Mutations in a nanobody designed against a nitrate reductase molybdenum cofactor assembly chaperone

The starting design is a 118-residue nanobody set against a largely helical face of the nitrate reductase molybdenum cofactor assembly chaperone from Hydrogenothermaceae. All structures and binding outcomes here come from computed models, not measurements. Residues are numbered sequentially along each chain, without an antibody numbering scheme.

Target sequence: MILSEKFELVSLLLRYPDEDIKQVVEKIDLKEIEDEKITKVINYYKETNLFEIQQEYVKSFDLNEKSTLYLTYHKFKDDPKRGNYLSRLVEYYREKGFEFVNNELPDFLPVVLEFVSYIDEETGKKVLQAFSKELNQIYEGLIKTDSKFTPLIEFILETIQEREVKQNG

Starting nanobody: QVQLVESGGGLVQPGGSLRLSCVDSRSDTYYFTSNWYRQAPGKERELVAALRITGRTEYADSVKGRFTISRDNAKNTVYLQMRDLKPEDTAVYYCNLAQSEESPDDPWGQGTQVTVSS

Here is the predicted structure of the unmutated complex.
């Protein structure tokens, strides 16, 4: 499974689970996934009924602002400047030929991952790296709630190789 | 072995509708991309519609707004709903279901004929 397909799969797994998603995920051959973190979440889907997965999703992303999947919310919250940032992101998608579905915000992590899977790998990693602070905030929020979705954020963070400079003395 | 069976083609008048089906006999199979292609006499095979694992769809400009690709995962069936058919849509339609870009087995069906004629 190539990296762009892994990003597509992680995008699917970070969307609110419905019957169609569960049926798709249940058919995935684990041998084709060469990643332990993605495999953990797929196994969770295979072993868990849909209602319980939906409850875990709501707890992880909808009821906890610290782990919301709306990346610019972590930076701006309710600041009106968020709207300007979102508009620029939509324009960037259009410049790359990515058709954006208007019923979702452009900073929704599953949308960002689908976009990243659509463009070249190096540019896609840089897009995700621009959100590394927000991704780390989501990760910390998921750890605090012991979320079953935590490994998906771990996969993203490991893949983009955070280049954060640690200031030590 | 993988066997893809296209069905639902036929003779139809301009403005008519047809629904093509592509059935994979394997019950535990997933596809990152499900595709419909067509080939008119004397022309190269062209992509008509694609459906990604995420649900994202792509269409050739010539069919956009008239054709809809969909999937029933429980039946391992991919559909192409064709509406407002035109003589230009006359072709053999093929499905192609890909598990991964790196998969060596991108199976093709035998195709189903669609003929749009008054």
């Amino acid at each position: 499974m190539i990296l762009s397909e892994k990003f597509e799969l992680v995008s699917l797994l970070l969307r609110y689970p419905d019957e169609d998603i569960k049926q798709v995920v249940e058919k995935i051959d684990l041998k084709e996934i060469e990643d332990e973190k993605i495999t953990k979440v797929i196994n969770y889907y295979k072993e868990t009924n849909l209602f319980e997965i939906q409850q875990e999703y709501v707890k992880s992303f909808d009821l906890n602002e610290k782990s919301t999947l709306y990346l610019t919310y972590h930076k701006f919250k309710d600041d009106p400047k968020r709207g300007n940032y979102l508009s620029r992101l939509v324009e960037y998608y259009r410049e790359k030929g990515f058709e954006f579905v208007n019923n979702e915000l452009p900073d929704f992590l599953p949308v960002v991952l689908e976009f990243v899977s659509y463009i070249d790998e190096e540019t896609g990693k840089k897009v995700l790296q621009a959100f590394s602070k927000e991704l780390n905030q989501i990760y910390e929020g998921l750890i605090k709630t012991d979320s079953k979705f935590t490994p998906l954020i771990e996969f993203i963070l490991e893949t983009i190789q955070e280049r954060e400079v640690k200031q030590n003395g | 072995q993988v066997q893809l069976v296209e069905s639902g083609g036929g003779l139809v008048q301009p403005g008519g509708s047809l629904r093509l089906s592509c059935v994979d006999s394997r019950s535990d199979t997933y596809y990152f991309t499900s595709n419909w292609y067509r080939q008119a006499p004397g022309k190269e095979r062209e992509l008509v519609a694609a459906l990604r694992i995420t649900g994202r769809t792509e269409y050739a400009d010539s069919v956009k707004g008239r054709f809809t690709i969909s999937r029933d995962n429980a039946k391992n069936t991919v559909y192409l709903q064709m509406r407002d058919l035109k003589p230009e849509d006359t072709a053999v339609y093929y499905c192609n279901l890909a598990q991964s870009e790196e998969s060596p087995d991108d199976p093709w069906g035998q195709g189903t004929q669609v003929t749009v004629s008054s």

CDR1 and CDR3 lie against the target's N-terminal residues, with CDR1 also reaching target Lys27 to Asp29. CDR2 meets target Glu8, Val24, Phe98 and Glu114, while framework residues hydrogen-bond to target Asp20 and Lys27. Every mutation is in the nanobody, and each variant is made from and compared with the incumbent, the best design so far.

In terms of predicted binding, Arg52Ser is a large step backward from the starting design. Arg52, in CDR2, forms a salt bridge with target Glu8. Serine is short and uncharged, and the variant finds no reliable pose, suggesting that this charge pair helps anchor the nanobody.

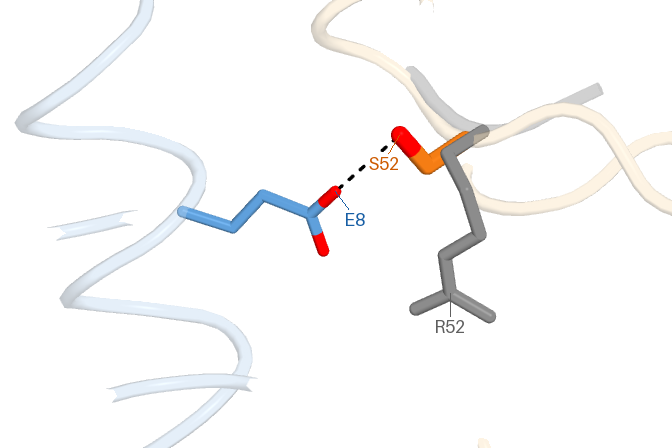
Arg52Ser beside target Glu8, with the old side chain gray, the new one orange and target residues blue. The close-ups each come from a single predicted structure, whose polar contacts are dashed; the description keeps to bonds found in a majority of the models.

When Tyr30Gln + Ser100Gly is introduced, predicted binding declines sharply. In the incumbent, Tyr30 of CDR1 rests on target Lys27, Ile28 and Asp29, and Ser100 of CDR3 hydrogen-bonds to target Glu5. The variant has no dependable pose, and the effects of removing the ring and the hydroxyl cannot be separated.

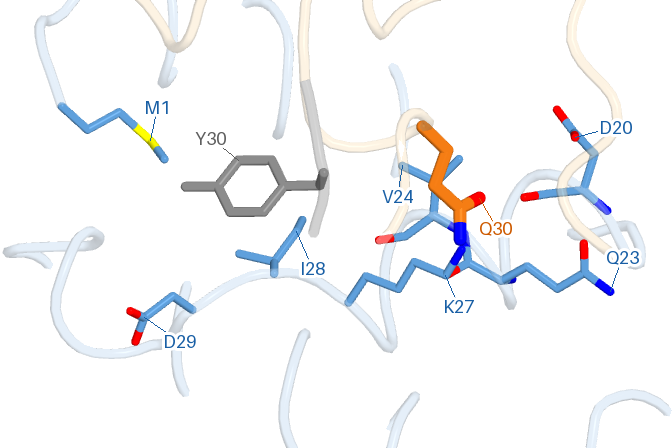
Tyr30Gln overlaid on the earlier pose, near target Lys27, Ile28 and Asp29.

With Arg52Pro, the nanobody is predicted to bind far more loosely. Again no convincing pose emerges. Proline constrains the backbone, but the loss of the charge that pairs with target Glu8, shared with the serine variant, may be explanation enough.

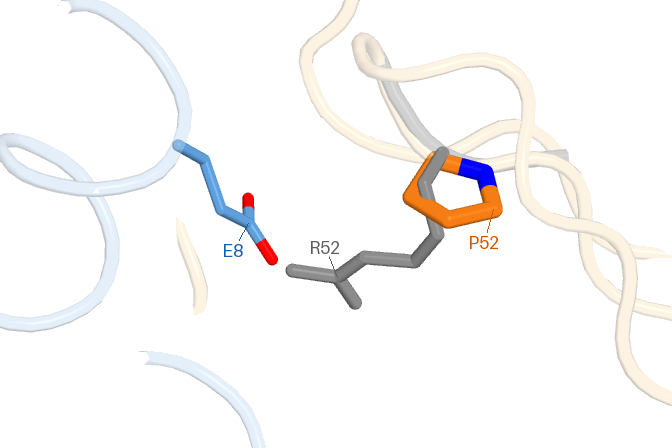
Arg52Pro beside target Glu8.

For modelled binding, Phe32Met is an improvement and becomes the incumbent. Phe32, in CDR1, touches target Met1, Glu5 and Glu8; methionine keeps both glutamates and exchanges Met1 for Leu9. A flexible nonpolar chain may fit this helix better than a rigid ring. In the framework, Asn73 gains contact with target Val24, and Ala74 a backbone hydrogen bond to target Gln23.

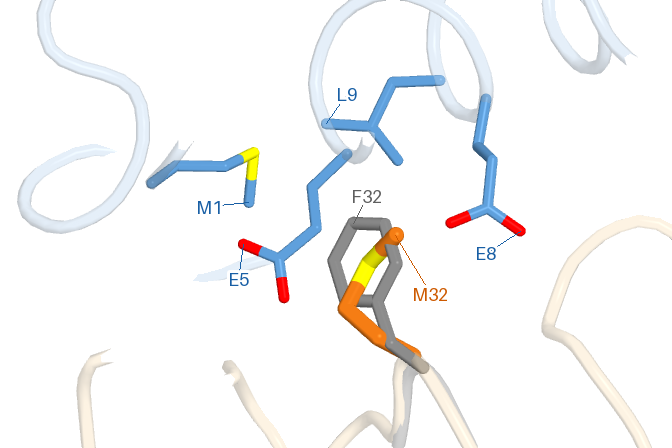
Phe32Met among target Met1, Glu5, Glu8 and Leu9.

Introducing Arg52Phe lowers predicted binding steeply. The ring lies against target Glu8 but cannot replace the salt bridge. The pose shifts, and losses include the hydrogen bond from Thr54 to target Glu114 and the contact of Met32 with Glu8. Bulk apparently does not substitute for charge.

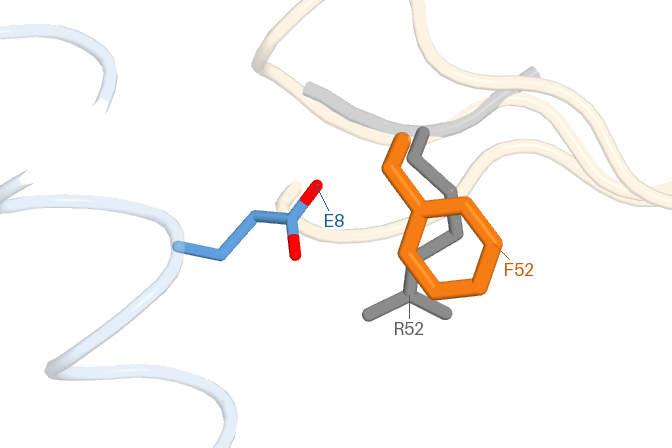
Arg52Phe beside target Glu8.

Ser100Thr is expected to bind about as well as the incumbent. The serine's hydrogen bond to target Glu5 gives way to glancing contact with target Met1, Glu5 and Glu32, and Ala74 loses its bond to target Gln23. Neither bond seems essential.

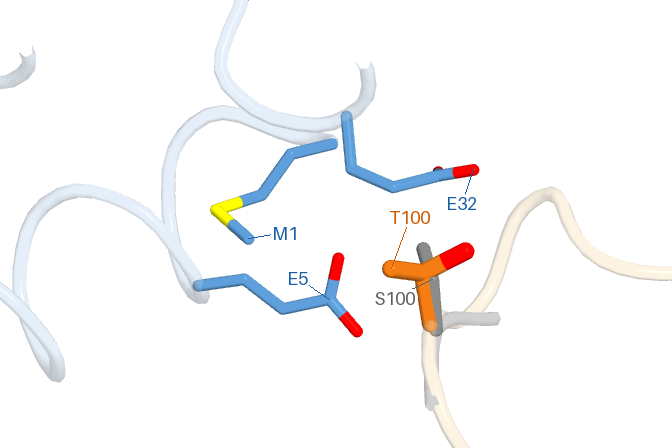
Ser100Thr near target Met1, Glu5 and Glu32.

In predicted binding, Thr54Glu is a major setback. Thr54, in CDR2, lies against target Glu8 and Glu114 and hydrogen-bonds to the latter. The variant lacks a credible pose, plausibly because it replaces a hydrogen-bond donor with a negative charge beside two others.

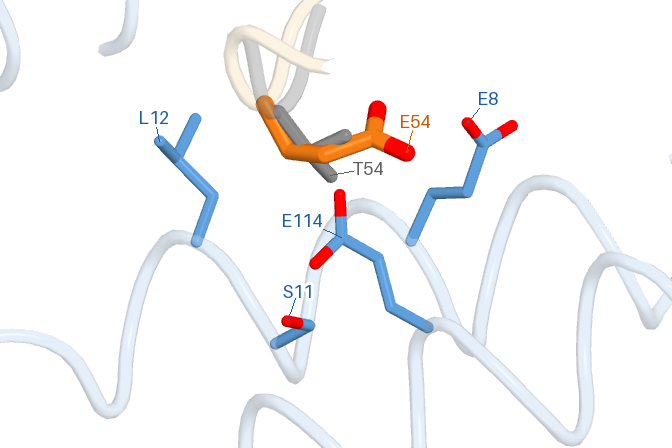
Thr54Glu overlaid on the earlier pose, near target Glu8, Leu12 and Glu114.

When Ser100Arg is introduced, modelled binding holds steady. In place of the serine's hydrogen bond, arginine forms salt bridges with target Glu5 and Glu32 and touches target Met1. However, Tyr30 and Glu102 lose their contacts with Met1, and Glu101 loses target Ile2, which may cancel the gain.

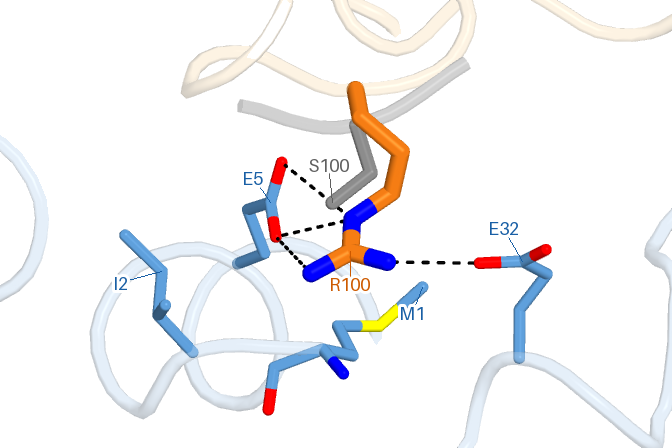
Ser100Arg among target Met1, Ile2, Glu5 and Glu32.

Tyr30Ala is predicted to bind more tightly and is carried forward. Tyrosine spreads over target Met1, Lys27, Ile28 and Asp29; alanine keeps Lys27 and Ile28 and adds a backbone-to-backbone hydrogen bond with Lys27. Met32 now reaches target Met1 and Ile53 reaches target Leu9 and Ile28, although Ala74 loses its bond to target Gln23. Removing the ring seems to let the loops settle closer.

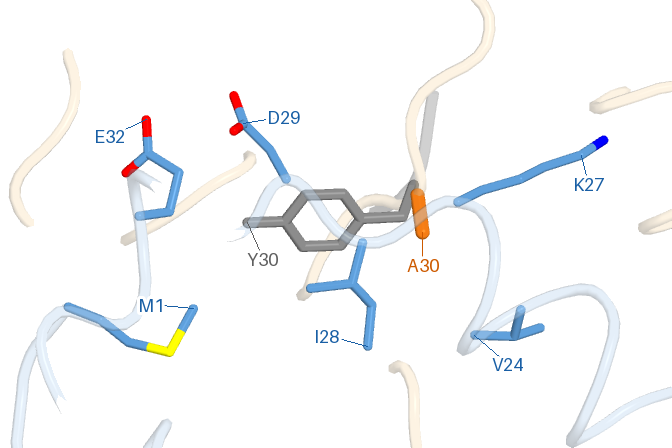
Tyr30Ala near target Met1, Lys27, Ile28 and Asp29.

As to computed binding, Glu101Pro falls far behind the incumbent. Glu101, in CDR3, touches target Ile2 and makes a backbone hydrogen bond to target Glu5. Proline, which has no amide hydrogen, merely rests on Glu5. Met32 and Ile53 also lose target Leu9, and Ala30 loses target Ile28, so the disturbance appears to spread beyond CDR3.

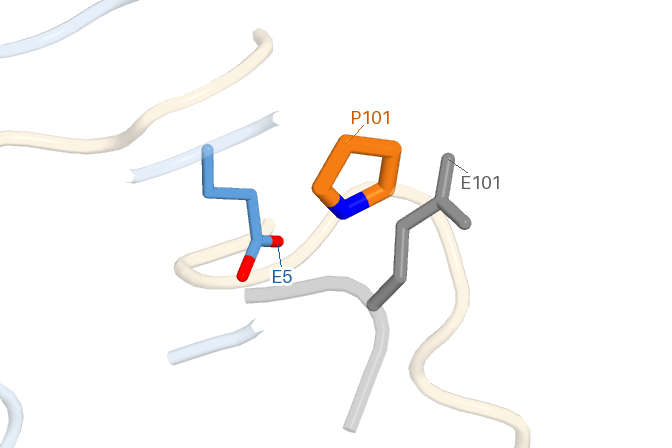
Glu101Pro beside target Glu5, with the old binder overlaid on the new pose.

Once Thr54Val + Ser103Asn is introduced, predicted binding drops severely. No trustworthy pose remains. Valine resembles threonine in shape but lacks the hydroxyl suited to target Glu114, while asparagine replaces a CDR3 serine that hydrogen-bonds to target Glu32. Either change could be responsible.

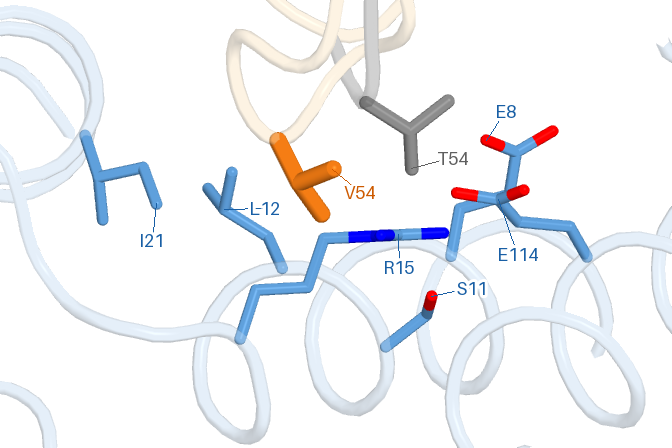
Thr54Val near target Glu8, Leu12 and Glu114.

With Gln99Ser, the nanobody is expected to bind much like the incumbent. Both side chains at this CDR3 position only graze target Met1 and Glu32, so shortening it probably costs little. Asn73 loses a hydrogen bond to the backbone of target Asp20 without evident penalty.

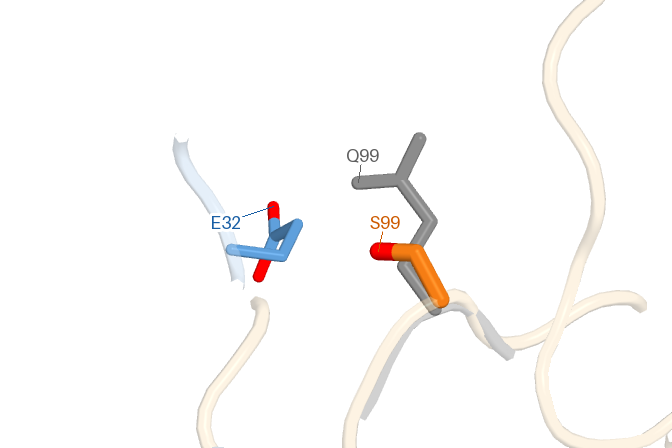
Gln99Ser beside target Glu32.

In terms of predicted binding, Thr33Tyr + Asp106Ser is an advance, and the pair enters the incumbent. Thr33, in CDR1, has no consistent target contact, whereas tyrosine is long enough to lie against target Glu5 and hydrogen-bond to it. Position 106, in CDR3, stays off the target, though removing an acid may suit this acidic surface. Ala74 regains target Gln23 and Asn76 packs against target Lys27, while Ala30 and Thr54 lose some packing. Tyrosine offers the more visible explanation, but neither mutation is tested alone.

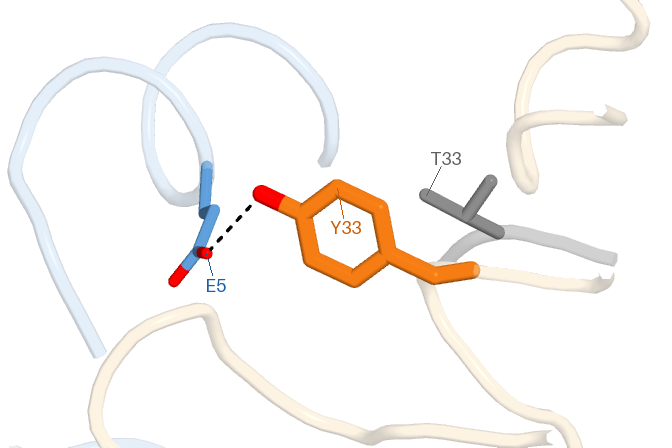
Thr33Tyr beside target Glu5.

When Ser100Ala + Glu101Ile is introduced, modelled binding declines. Alanine gives up the hydrogen bond to target Glu5. Isoleucine keeps the backbone bond to Glu5 and the contact with target Ile2, and removes a like charge near Glu5. Some packing is gained elsewhere, but Ala74 and Asn76 lose contacts with target Lys27, and Glu102 its bond to target Met1. These losses may outweigh the relief of repulsion; which mutation causes them is unresolved.

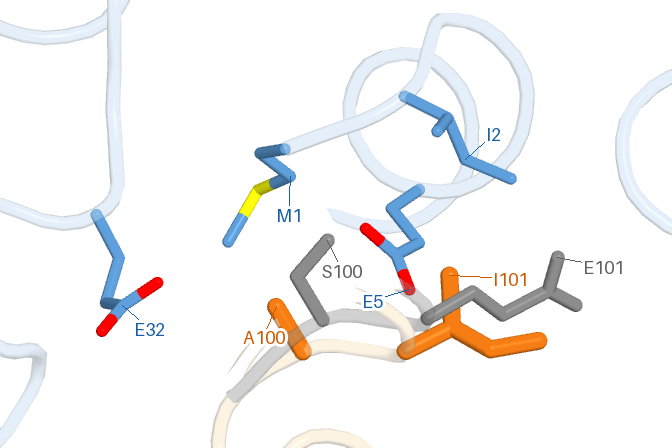
Ser100Ala and Glu101Ile near target Met1, Ile2, Glu5 and Glu32.

Arg56Pro is predicted to bind much more weakly. Arg56, in CDR2, lies on target Phe98 and hydrogen-bonds to the backbone of target Glu99; proline makes no lasting contact. The bond from Thr54 to target Glu114 also disappears, as do CDR3 contacts with target Met1 and Ile2. Both the missing side chain and an altered loop shape could contribute.

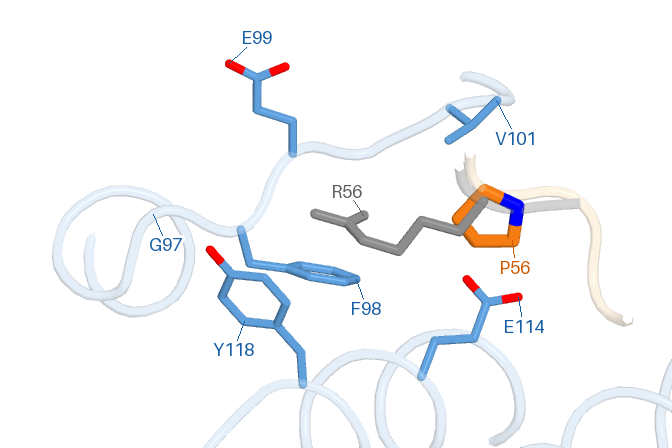
Arg56Pro near target Phe98, Glu99 and Glu114.

For predicted binding, the reversion Ala30Tyr is a large step backward. Tyrosine keeps alanine's contacts with target Val24 and Lys27, including the backbone bond, but Met32 loses target Leu9, and Ile53 loses target Val24 and Ile28. The ring's cost therefore seems to lie in keeping nearby residues off the nonpolar patch.

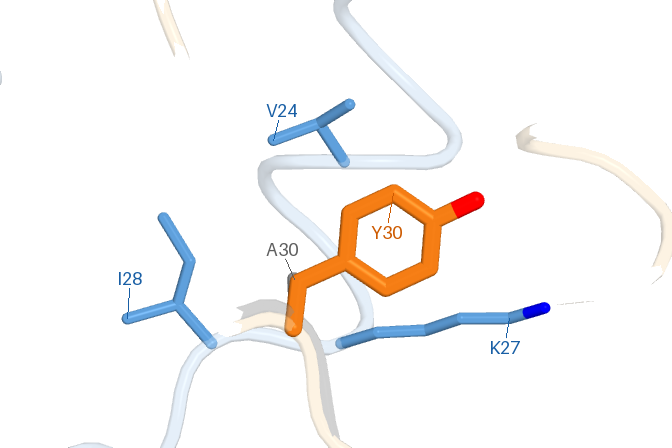
Ala30Tyr near target Val24, Lys27 and Ile28.

The best design overall carries Tyr30Ala + Phe32Met + Thr33Tyr + Asp106Ser. Its interface is modelled with confidence, and its predicted binding is far better than that of the starting design.

Final nanobody: QVQLVESGGGLVQPGGSLRLSCVDSRSDTAYMYSNWYRQAPGKERELVAALRITGRTEYADSVKGRFTISRDNAKNTVYLQMRDLKPEDTAVYYCNLAQSEESPDSPWGQGTQVTVSS

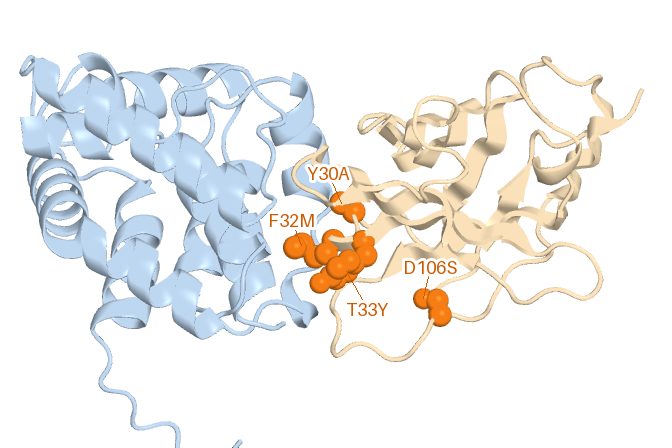
The final complex, with the target pale blue, the nanobody pale orange and side chains that differ from the start as orange spheres.

Against this target, the predictions favor a binder that pairs with the exposed glutamates and fits closely over the nonpolar patch of Leu9, Val24 and Ile28. In CDR2, they favor arginine at 52 for target Glu8, a small hydrogen-bond donor at 54 for target Glu114, and arginine at 56 for target Phe98 and Glu99. In CDR1, they favor alanine at 30 and flexible methionine at 32, which appear to let Met32 and Ile53 reach the patch. Tyrosine at 33, supported only together with serine at 106, engages target Glu5, as does the backbone at 101. Position 99 accepts serine and position 100 threonine or arginine, without predicted gain. The models argue against losing the charge at 52, an acid at 54, aromatic bulk at 30, and proline at 52, 56 or 101.